The starting design was an 88-residue minibinder that laid two helices across the loops of a pentapeptide repeat domain protein from Acaryochloridaceae. All structures and binding effects described here are model predictions, not experimental findings.

Target sequence: MRLLVYDQSRDHFALNSIHLDRGEAMMTVMNRDDFVAQYASGKRDFAGANLRGIALSEMDLSAVNFQDVYLAGADLESVDLGEANLQGSNLRGADLGGAFLQSANLKGADLRGANLMGADLREAELSDARLAAADYDRNTHFPTGFHPETAKMHLVS

Starting sequence: MSKKELQRKLGELNTQLINLFDEIGKRLGIKFESKYVFDPIKLILKILRKNPFSDEKTREELREKLKKEFGLSDEIINEIFEVIKKIF

Structure prediction before any mutation:
């Protein structure tokens, strides 16, 4: 019943149709039940999905396509994201404690303030990832040549 | 035990099992492909997150799956079990 008011300026609101300059605000947040149902049906490509704050702890999501997904503040504790595509994803403040991220593509991902204590990132692609203020501990495993101090991560003793 | 303490022990177990598989590889004169290390360790951690190692059913499940899915010998599984006992 609502007439769609299209703003020709491309400066467009989150609650309207798609607009490239406001991507994150353009998409309805997918709740856990909807995500789980789609995943159980065999869907593996969730590129660009808005999963902000979603609770997916302990799920097996290996090799899932999460390119450019919005996962800020998500509960991903002990999730299996091995070989997943997380390129360009927003993981700010996400809880990835104990997550399996072996061989995941995190190129350009925003992990600022995330919890990575106990996470296993061996062979992950971390080029251009933002990791400032993310937590790690002695059980966090990084790819060869990665230096968490240079990335301004916070060591939790 | 609390969820936080369990998470910490599982992180330590991951570290120790990584070291064990590196040692086994050296002993056998081979370099494991990543999946031969990552996947059995992930199985162990996933089972122990929900089931205490002190439960005989848990140990039986672990041994059966490690043999069937990864072809691990009883000798290697016994070494894995000793590492788990040390942490839990």
């Amino acid at each position: 019943m609502r007439l769609l008011v299209y703003d020709q300026s491309r400066d467009h609101f989150a609650l309207n149709s798609i607009h490239l300059d406001r991507g994150e605000a353009m998409m309805t947040v997918m709740n856990r039940d909807d995500f789980v149902a789609q995943y159980a049906s065999g869907k593996r490509d969730f590129a660009g999905a808005n999963l902000r704050g979603i609770a997916l702890s302990e799920m097996d999501l290996s090799a899932v396509n999460f390119q450019d997904v919005y996962l800020a503040g998500a509960d991903l504790e002990s999730v299996d994201l091995g070989e997943a595509n997380l390129q360009g994803s927003n993981l700010r403040g996400a809880d990835l404690g104990g997550a399996f991220l072996q061989s995941a593509n995190l190129k350009g991902a925003d992990l600022r303030g995330a919890n990575l204590m106990g996470a296993d990132l061996r062979e992950a692609e971390l080029s251009d990832a933002r990791l400032a203020a993310a937590d790690y501990d002695r059980n966090t495993h990084f790819p060869t040549g990665f230096h968490p101090e240079t990335a301004k991560m916070h060591l939790v003793s | 035990m609390s969820k936080k303490e369990l998470q910490r022990k599982l992180g330590e177990l991951n570290t120790q099992l990584i070291n064990l598989f590196d040692e086994i590889g050296k002993r056998l004169g081979i370099k494991f492909e990543s999946k031969y290390v990552f996947d059995p360790i992930k199985l162990i951690l996933k089972i122990l997150r929900k089931n205490p190692f002190s439960d005989e059913k848990t140990r039986e499940e672990l041994r059966e799956k490690l043999k069937k899915e990864f072809g691990l010998s009883d000798e290697i599984i016994n070494e894995i079990f000793e590492v788990i006992k040390k942490i839990f």

On the binder's first helix, Lys3 and Gln7 met the target's Glu77, while Asn14, Thr15 and Ile18 faced its Asp120, Arg122, Asn139 and His141. The second helix ran from the target's Glu123, past Phe100, to an acidic patch of Asp80, Asp60 and Glu58. Each round altered the template, the best design so far; substituted residues are always the binder's, and their contact partners the target's.

## Round 1: positions 49 and 50

Glutamine was put in place of Arg49, which had touched the target's Glu58 and Ser78, and histidine in place of Lys50, which had formed a salt bridge with Glu58. Tighter binding was computed, and this variant became the template. Both new residues hydrogen-bonded to Glu58, suggesting that neutral donors could serve this carboxylate, although neither substitution could be credited alone.

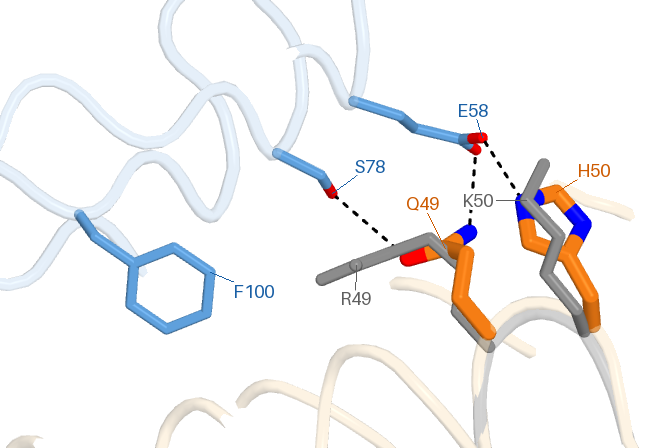
Gln49 and His50 near Glu58, Ser78 and Phe100, with old side chains gray, new ones orange and target residues blue. The close-ups each come from a single predicted structure, whose polar contacts are dashed; the text goes by what most predictions agree on, which may be fewer bonds.

## Round 2: positions 42 and 49

Alanine replaced Lys42, which had paired with Asp80 and rested on Phe100, and threonine replaced Gln49, a partner of Glu58. The variant looked like a far worse binder in the model, with no reliable pose. Lysine offers both a charge for aspartate and a hydrocarbon stem for an aromatic ring, and alanine probably supplied neither.

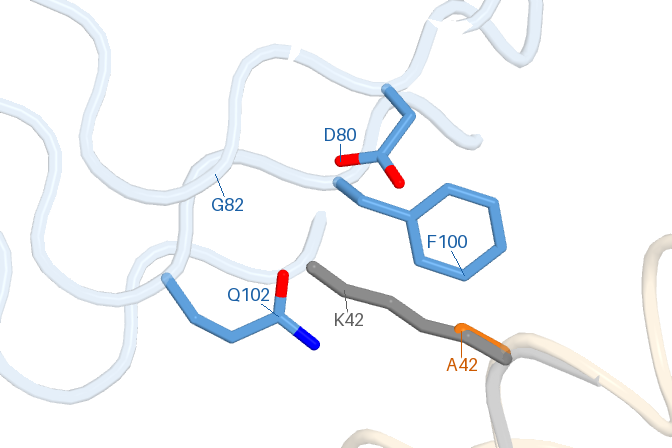
Ala42, overlaid on the template pose, near Asp80 and Phe100.

## Round 3: positions 15, 18 and 88

Serine stood in place of Thr15, which had bonded to Asn139 and His141; tyrosine in place of Ile18, which had lain against Arg122 and His141; and leucine in place of Phe88, which had no stable contact. Against the template, predicted binding was weaker. Ser15 kept only the His141 bond, Tyr18 touched only Arg122, and the binder's Asn14 gained a bond to Arg122. Lost packing around His141 may have contributed.

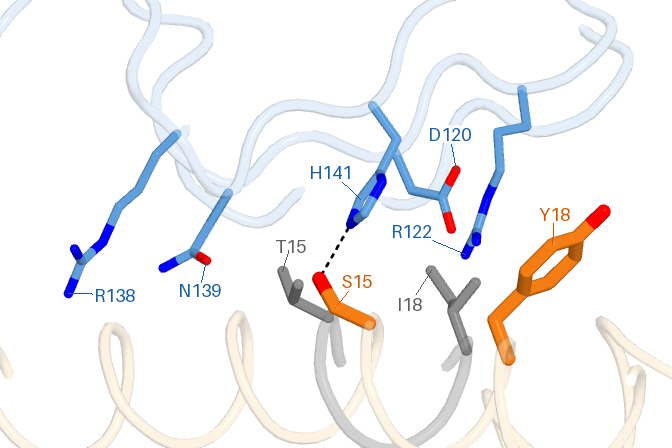
Ser15 and Tyr18 near Arg122, Asn139 and His141.

## Round 4: positions 38 and 42

Glutamine replaced Phe38, which had covered Gln102, Arg122 and Glu123, and histidine replaced Lys42, the partner of Asp80. The modelled binder held the target far more loosely and found no dependable pose. Histidine, shorter and mostly uncharged, probably could not sustain the salt bridge, though losing the phenyl ring may also have mattered.

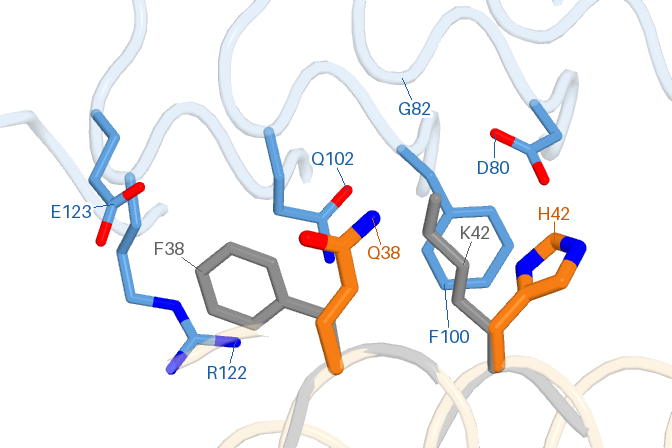
Gln38 and His42, overlaid on the template pose, near Asp80, Phe100 and Arg122.

## Round 5: positions 15, 16 and 49

This round put serine in place of Thr15, beside Asn139 and His141; glutamate in place of Gln16, which had no lasting contact; and arginine in place of Gln49, beside Glu58. There was reason to expect much weaker binding. The pose was uncertain, so contacts offered no explanation, but an added negative charge might suit this acidic surface poorly.

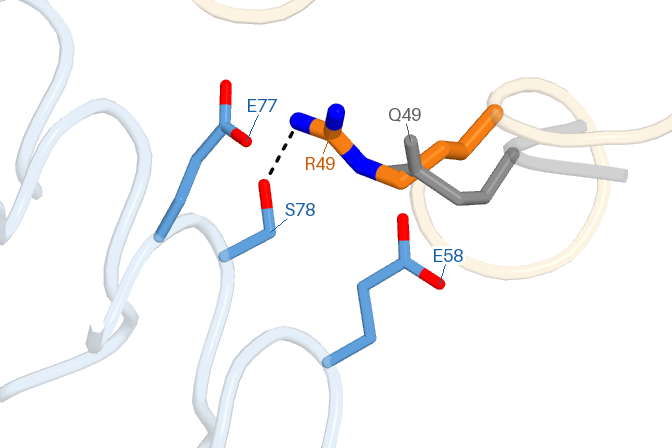
Arg49 near Glu58, Glu77 and Ser78.

## Round 6: positions 18, 49 and 88

Tyrosine replaced Ile18, next to Arg122 and His141; arginine replaced Gln49, next to Glu58; and leucine replaced the noncontacting Phe88. The model expected binding to hold roughly level, and the template stayed. Tyr18 lay against Arg122, and Arg49 reached Glu58 and Ser78. New contacts elsewhere with Asn139, Arg122 and Phe100 may have been offset by lost bonds from the binder's Gln7 to Ser78 and its Thr15 to Asn139.

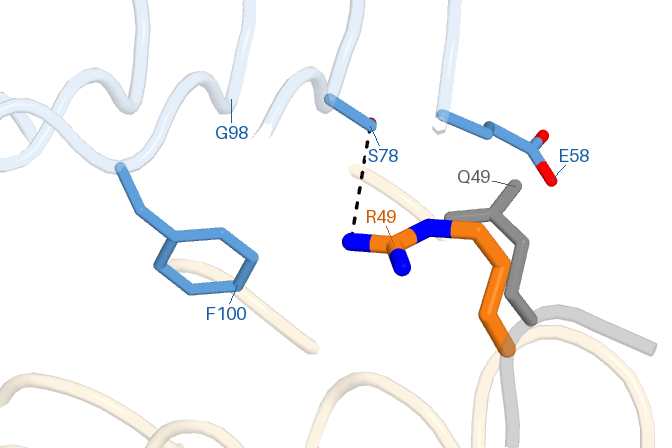
Arg49 near Glu58, Ser78 and Phe100.

## Round 7: positions 11, 46 and 49

Lysine replaced Gly11, which had grazed Asn139, while histidines replaced Lys46, paired with Asp60 and Asp80, and Gln49, bonded to Glu58. Far weaker binding was computed, without a settled pose. A long side chain at position 11 may have crowded the interface, and His46 probably forfeited the salt bridges.

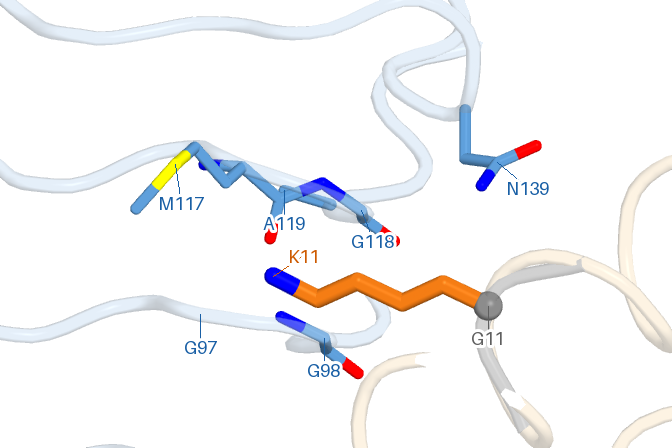
Lys11, overlaid on the template pose, near Gly97, Met117 and Asn139.

## Round 8: positions 15, 42 and 46

Lysine replaced Thr15, the partner of Asn139 and His141, while aspartate replaced Lys42 and histidine replaced Lys46, both partners of Asp80. The variant was predicted to be a much worse binder, and its placement was unresolved. Asp80 would have faced a like charge instead of the lysines, a plausible source of repulsion.

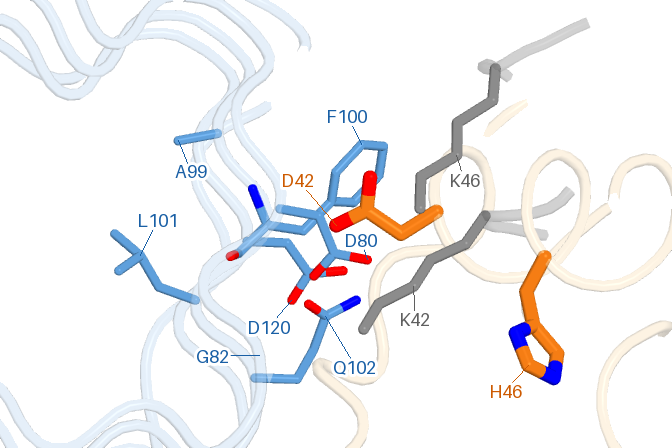
Asp42 and His46, overlaid on the template pose, near Asp80 and Phe100.

## Round 9: positions 15 and 49

Serine was put in place of Thr15, which had contacted Asn139 and His141, and arginine in place of Gln49, which had contacted Glu58. Relative to the template, modelled binding was weaker. Arg49 reached Ser78, and Ser15 kept the hydrogen bonds but not the packing against His141, hinting that threonine's methyl group was useful. The steeper decline in round 5, which differed only by Glu16, pointed to a further cost from that glutamate.

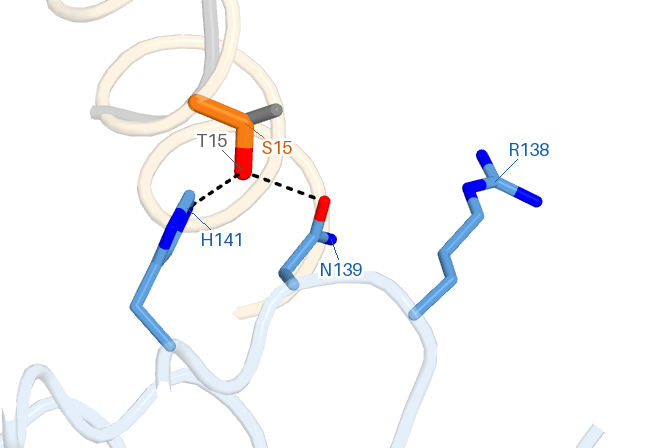
Ser15 near Arg138, Asn139 and His141.

## Round 10: positions 38 and 50

Proline replaced Phe38, which had rested on Gln102, Arg122 and Glu123, and glutamine replaced His50, bonded to Glu58. The binder was predicted to grip more loosely. Gln50 preserved the bond, but Pro38 made no lasting contact, and the binder's Ser34 lost its bond to Glu123. Removing the ring, and perhaps distorting the helix, was the likelier cause.

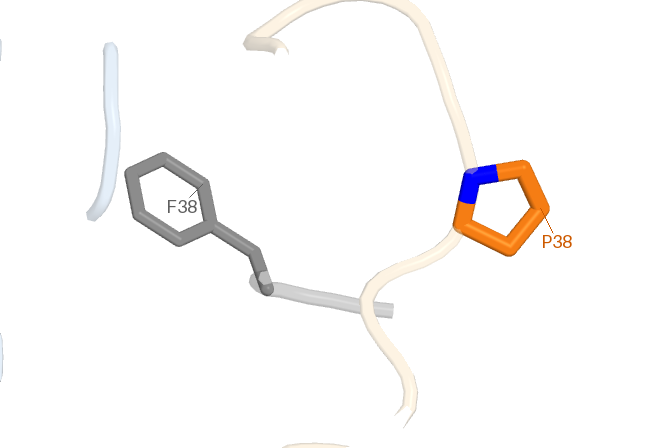
Pro38, with the earlier binder overlaid on the new pose and no target residue close enough to draw.

## Round 11: positions 8 and 12

Glutamate replaced Arg8, which had sat near the like-charged Arg138, and proline replaced Glu12, which had brushed Arg138 and Asn139. There were grounds to expect far weaker binding, and no credible pose emerged. Proline lacks the backbone hydrogen a helix needs, so disruption of the first helix may have outweighed any relief of repulsion.

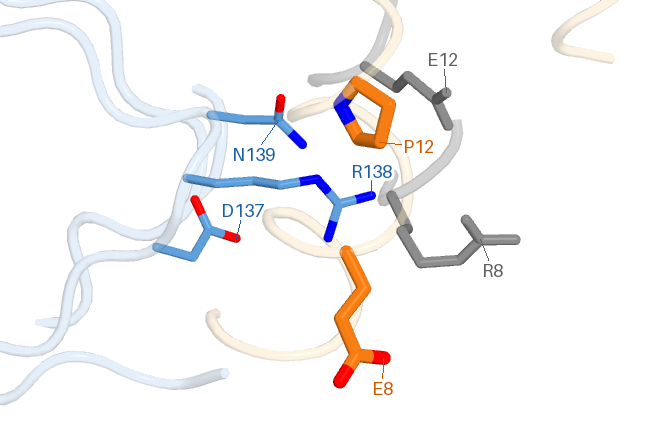
Glu8 and Pro12, overlaid on the template pose, near Arg138 and Asn139.

## Round 12: positions 14, 38 and 50

Serine replaced Asn14, bonded to Asp120; leucine replaced Phe38, beside Gln102, Arg122 and Glu123; and lysine replaced His50, bonded to Glu58. The model expected binding to fall sharply and could not place the binder reliably. Since the pose had survived both Pro38 and the original Lys50, suspicion fell on serine, perhaps too short to reach Asp120.

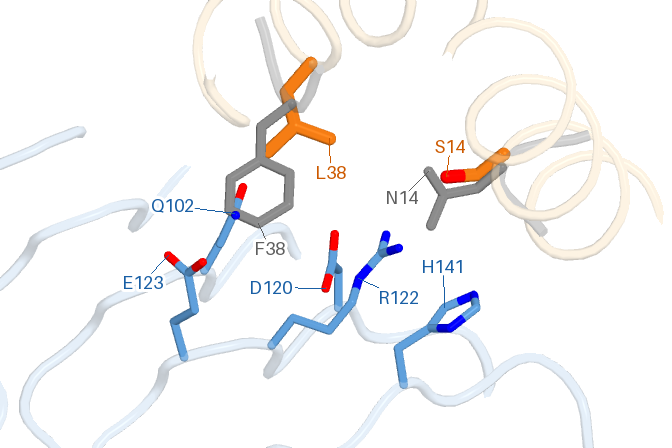
Ser14 and Leu38 near Gln102, Asp120 and Arg122.

## Round 13: positions 18, 40 and 49

Tyrosine stood in place of Ile18, which had touched Arg122 and His141; alanine in place of Pro40, which had no stable contact; and arginine in place of Gln49, which had bonded to Glu58. Much tighter binding was computed, and the variant became the template.

Tyr18 lay against Arg122, a favorable pairing of aromatic ring and guanidinium, and Arg49 reached Glu58 and Ser78. The binder's Arg8, Asn14 and Lys46 gained contacts with Asn139, Arg122 and Phe100, respectively. Yet round 6 had shown the same gains and losses without benefit, so contacts did not explain the result. The difference lay in introducing Ala40 and retaining Phe88, either of which may have steadied the binder's fold.

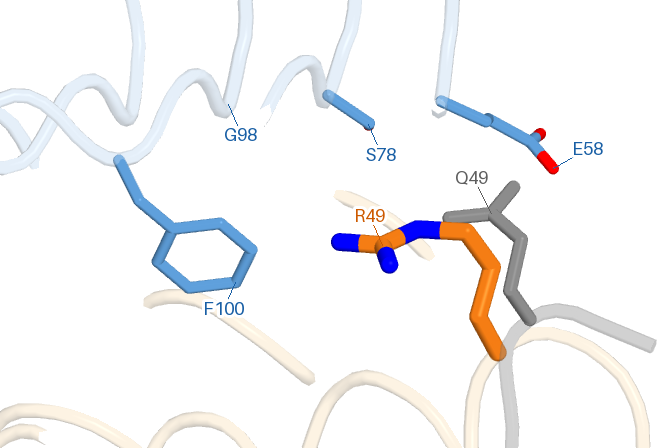
Arg49 near Glu58, Ser78 and Phe100.

## Round 14: positions 14 and 42

Serine replaced Asn14, now contacting Asp120, Arg122 and His141, and leucine replaced Lys42, which had met Asp80 and Phe100. The variant appeared a far poorer binder in the prediction, lacking a trustworthy pose. Leucine might pack on Phe100 but cannot pair with Asp80, and serine probably could not span asparagine's partners.

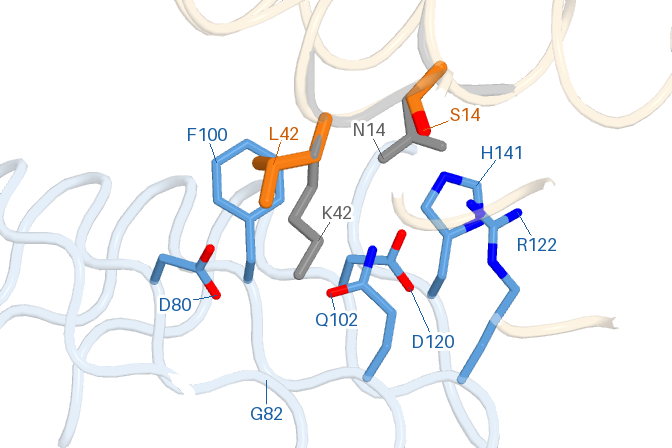
Ser14 and Leu42, overlaid on the template pose, near Asp80, Phe100 and Asp120.

## Round 15: positions 12, 42 and 46

Aspartate replaced Glu12, now salt-bridged to Arg138, while phenylalanine replaced Lys42 and glutamate replaced Lys46, both partners of Asp80 and Phe100. Compared with the template, computed binding was far weaker, and the pose was undetermined. As in round 8, removing both lysines and bringing an acid toward Asp80 was the probable difficulty.

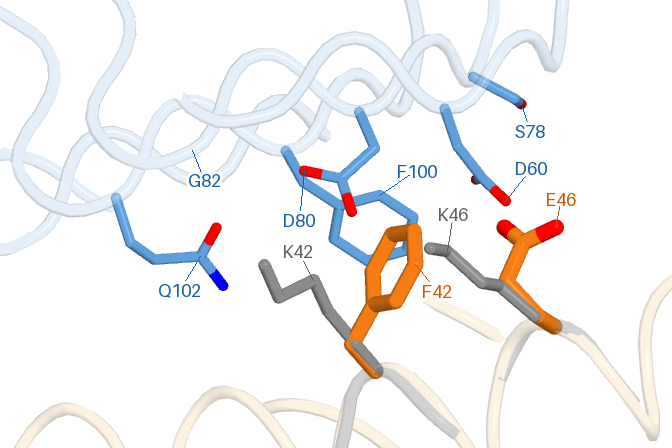
Phe42 and Glu46, overlaid on the template pose, near Asp60, Asp80 and Phe100.

## Round 16: positions 8 and 35

Asparagine replaced Arg8, which had lain near Arg138 and made a backbone bond to Asn139, and isoleucine replaced Lys35, which had paired with Glu83. The predicted hold on the target was looser. Asn8 kept the backbone bond, whereas Ile35 merely leaned on Glu83, suggesting that the lost salt bridge outweighed any reduced repulsion.

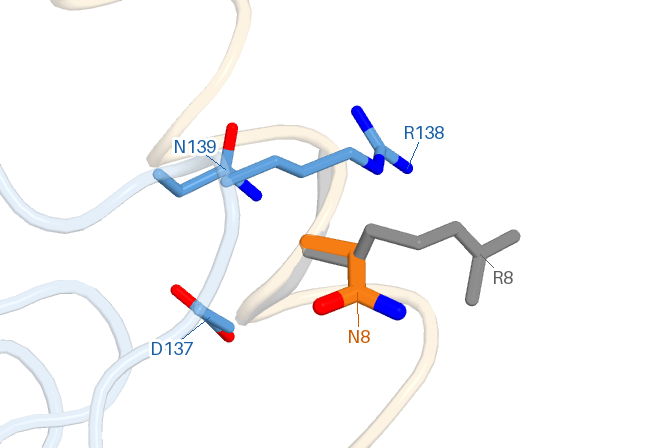
Asn8 near Asp137, Arg138 and Asn139.

## Round 17: positions 7 and 46

Methionine replaced Gln7, which had skimmed Glu77, Gly97, Gly98 and Met117, and arginine replaced Lys46, the partner of Asp80 and Phe100. Binding was expected to be about as strong as before, and the template was kept. Met7 rested on Glu77, with which the binder's Arg49 now formed a salt bridge. Arg46 stayed on Phe100 but exchanged Asp80 for backbone bonds to Glu58, Met59 and Ser78, apparently an even trade.

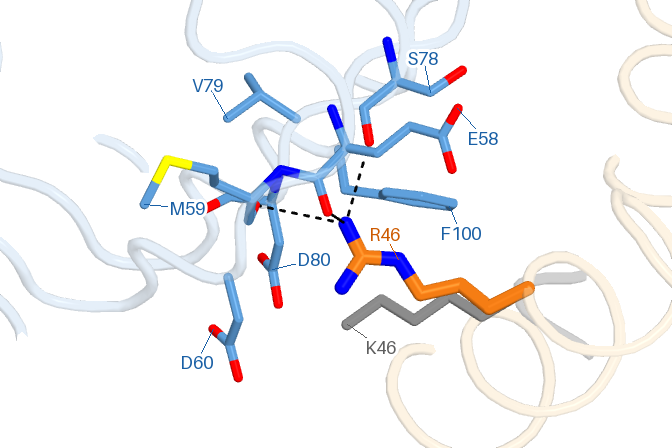
Arg46 near Glu58, Met59, Ser78, Asp80 and Phe100.

## Round 18: positions 7 and 34

Serine was put in place of Gln7, in light contact around Glu77, and aspartate in place of Ser34, which had bonded to Glu123. The model expected binding to drop steeply. Ser7 only grazed Glu77, and Asp34 set a negative charge beside Glu123, probably turning attraction into repulsion. The binder also lost Arg8's bond to Asn139 and Lys46's packing against Asp80.

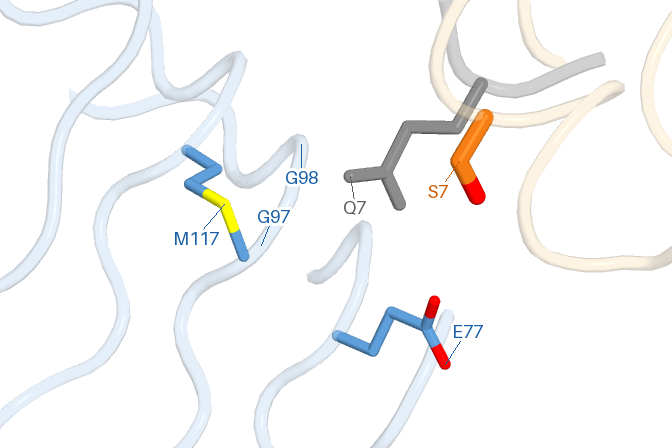
Ser7 near Glu77, Gly97, Gly98 and Met117.

## What the predictions favor

The best design came from round 13 and was predicted to bind far better than the start, with a confidently modelled interface. It carried Tyr18, Ala40 and His50, position 49 having returned to arginine.

Final sequence: MSKKELQRKLGELNTQLYNLFDEIGKRLGIKFESKYVFDAIKLILKILRHNPFSDEKTREELREKLKKEFGLSDEIINEIFEVIKKIF

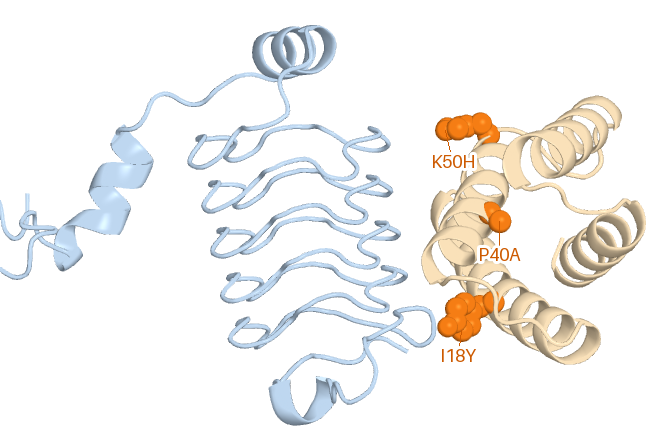
The final complex, with the target pale blue, the binder pale orange and side chains differing from the start as orange spheres.

Because substitutions always came in groups, most individual preferences remained inferences. Along the binder's second helix, the predictions favored long, positive side chains facing the target's acids: Lys42 and Lys46 at Asp80 and Phe100, with arginine tolerated at 46, and Lys35 at Glu83. They also favored hydrogen-bond donors at 49 and 50 near Glu58 and Ser78, neutral Ser34 beside Glu123, and the ring of Phe38 over Gln102 and Arg122.

On the first helix, the favored arrangement set Asn14 between the target's Asp120 and Arg122, Thr15 against His141 and Tyr18 against Arg122, with Ala40 and Phe88 elsewhere possibly supporting the fold. The changes to avoid, on these predictions, were replacing Lys42, shortening Asn14 or Thr15, adding acids at 16, 34, 42 or 46, and introducing proline into either contacting helix.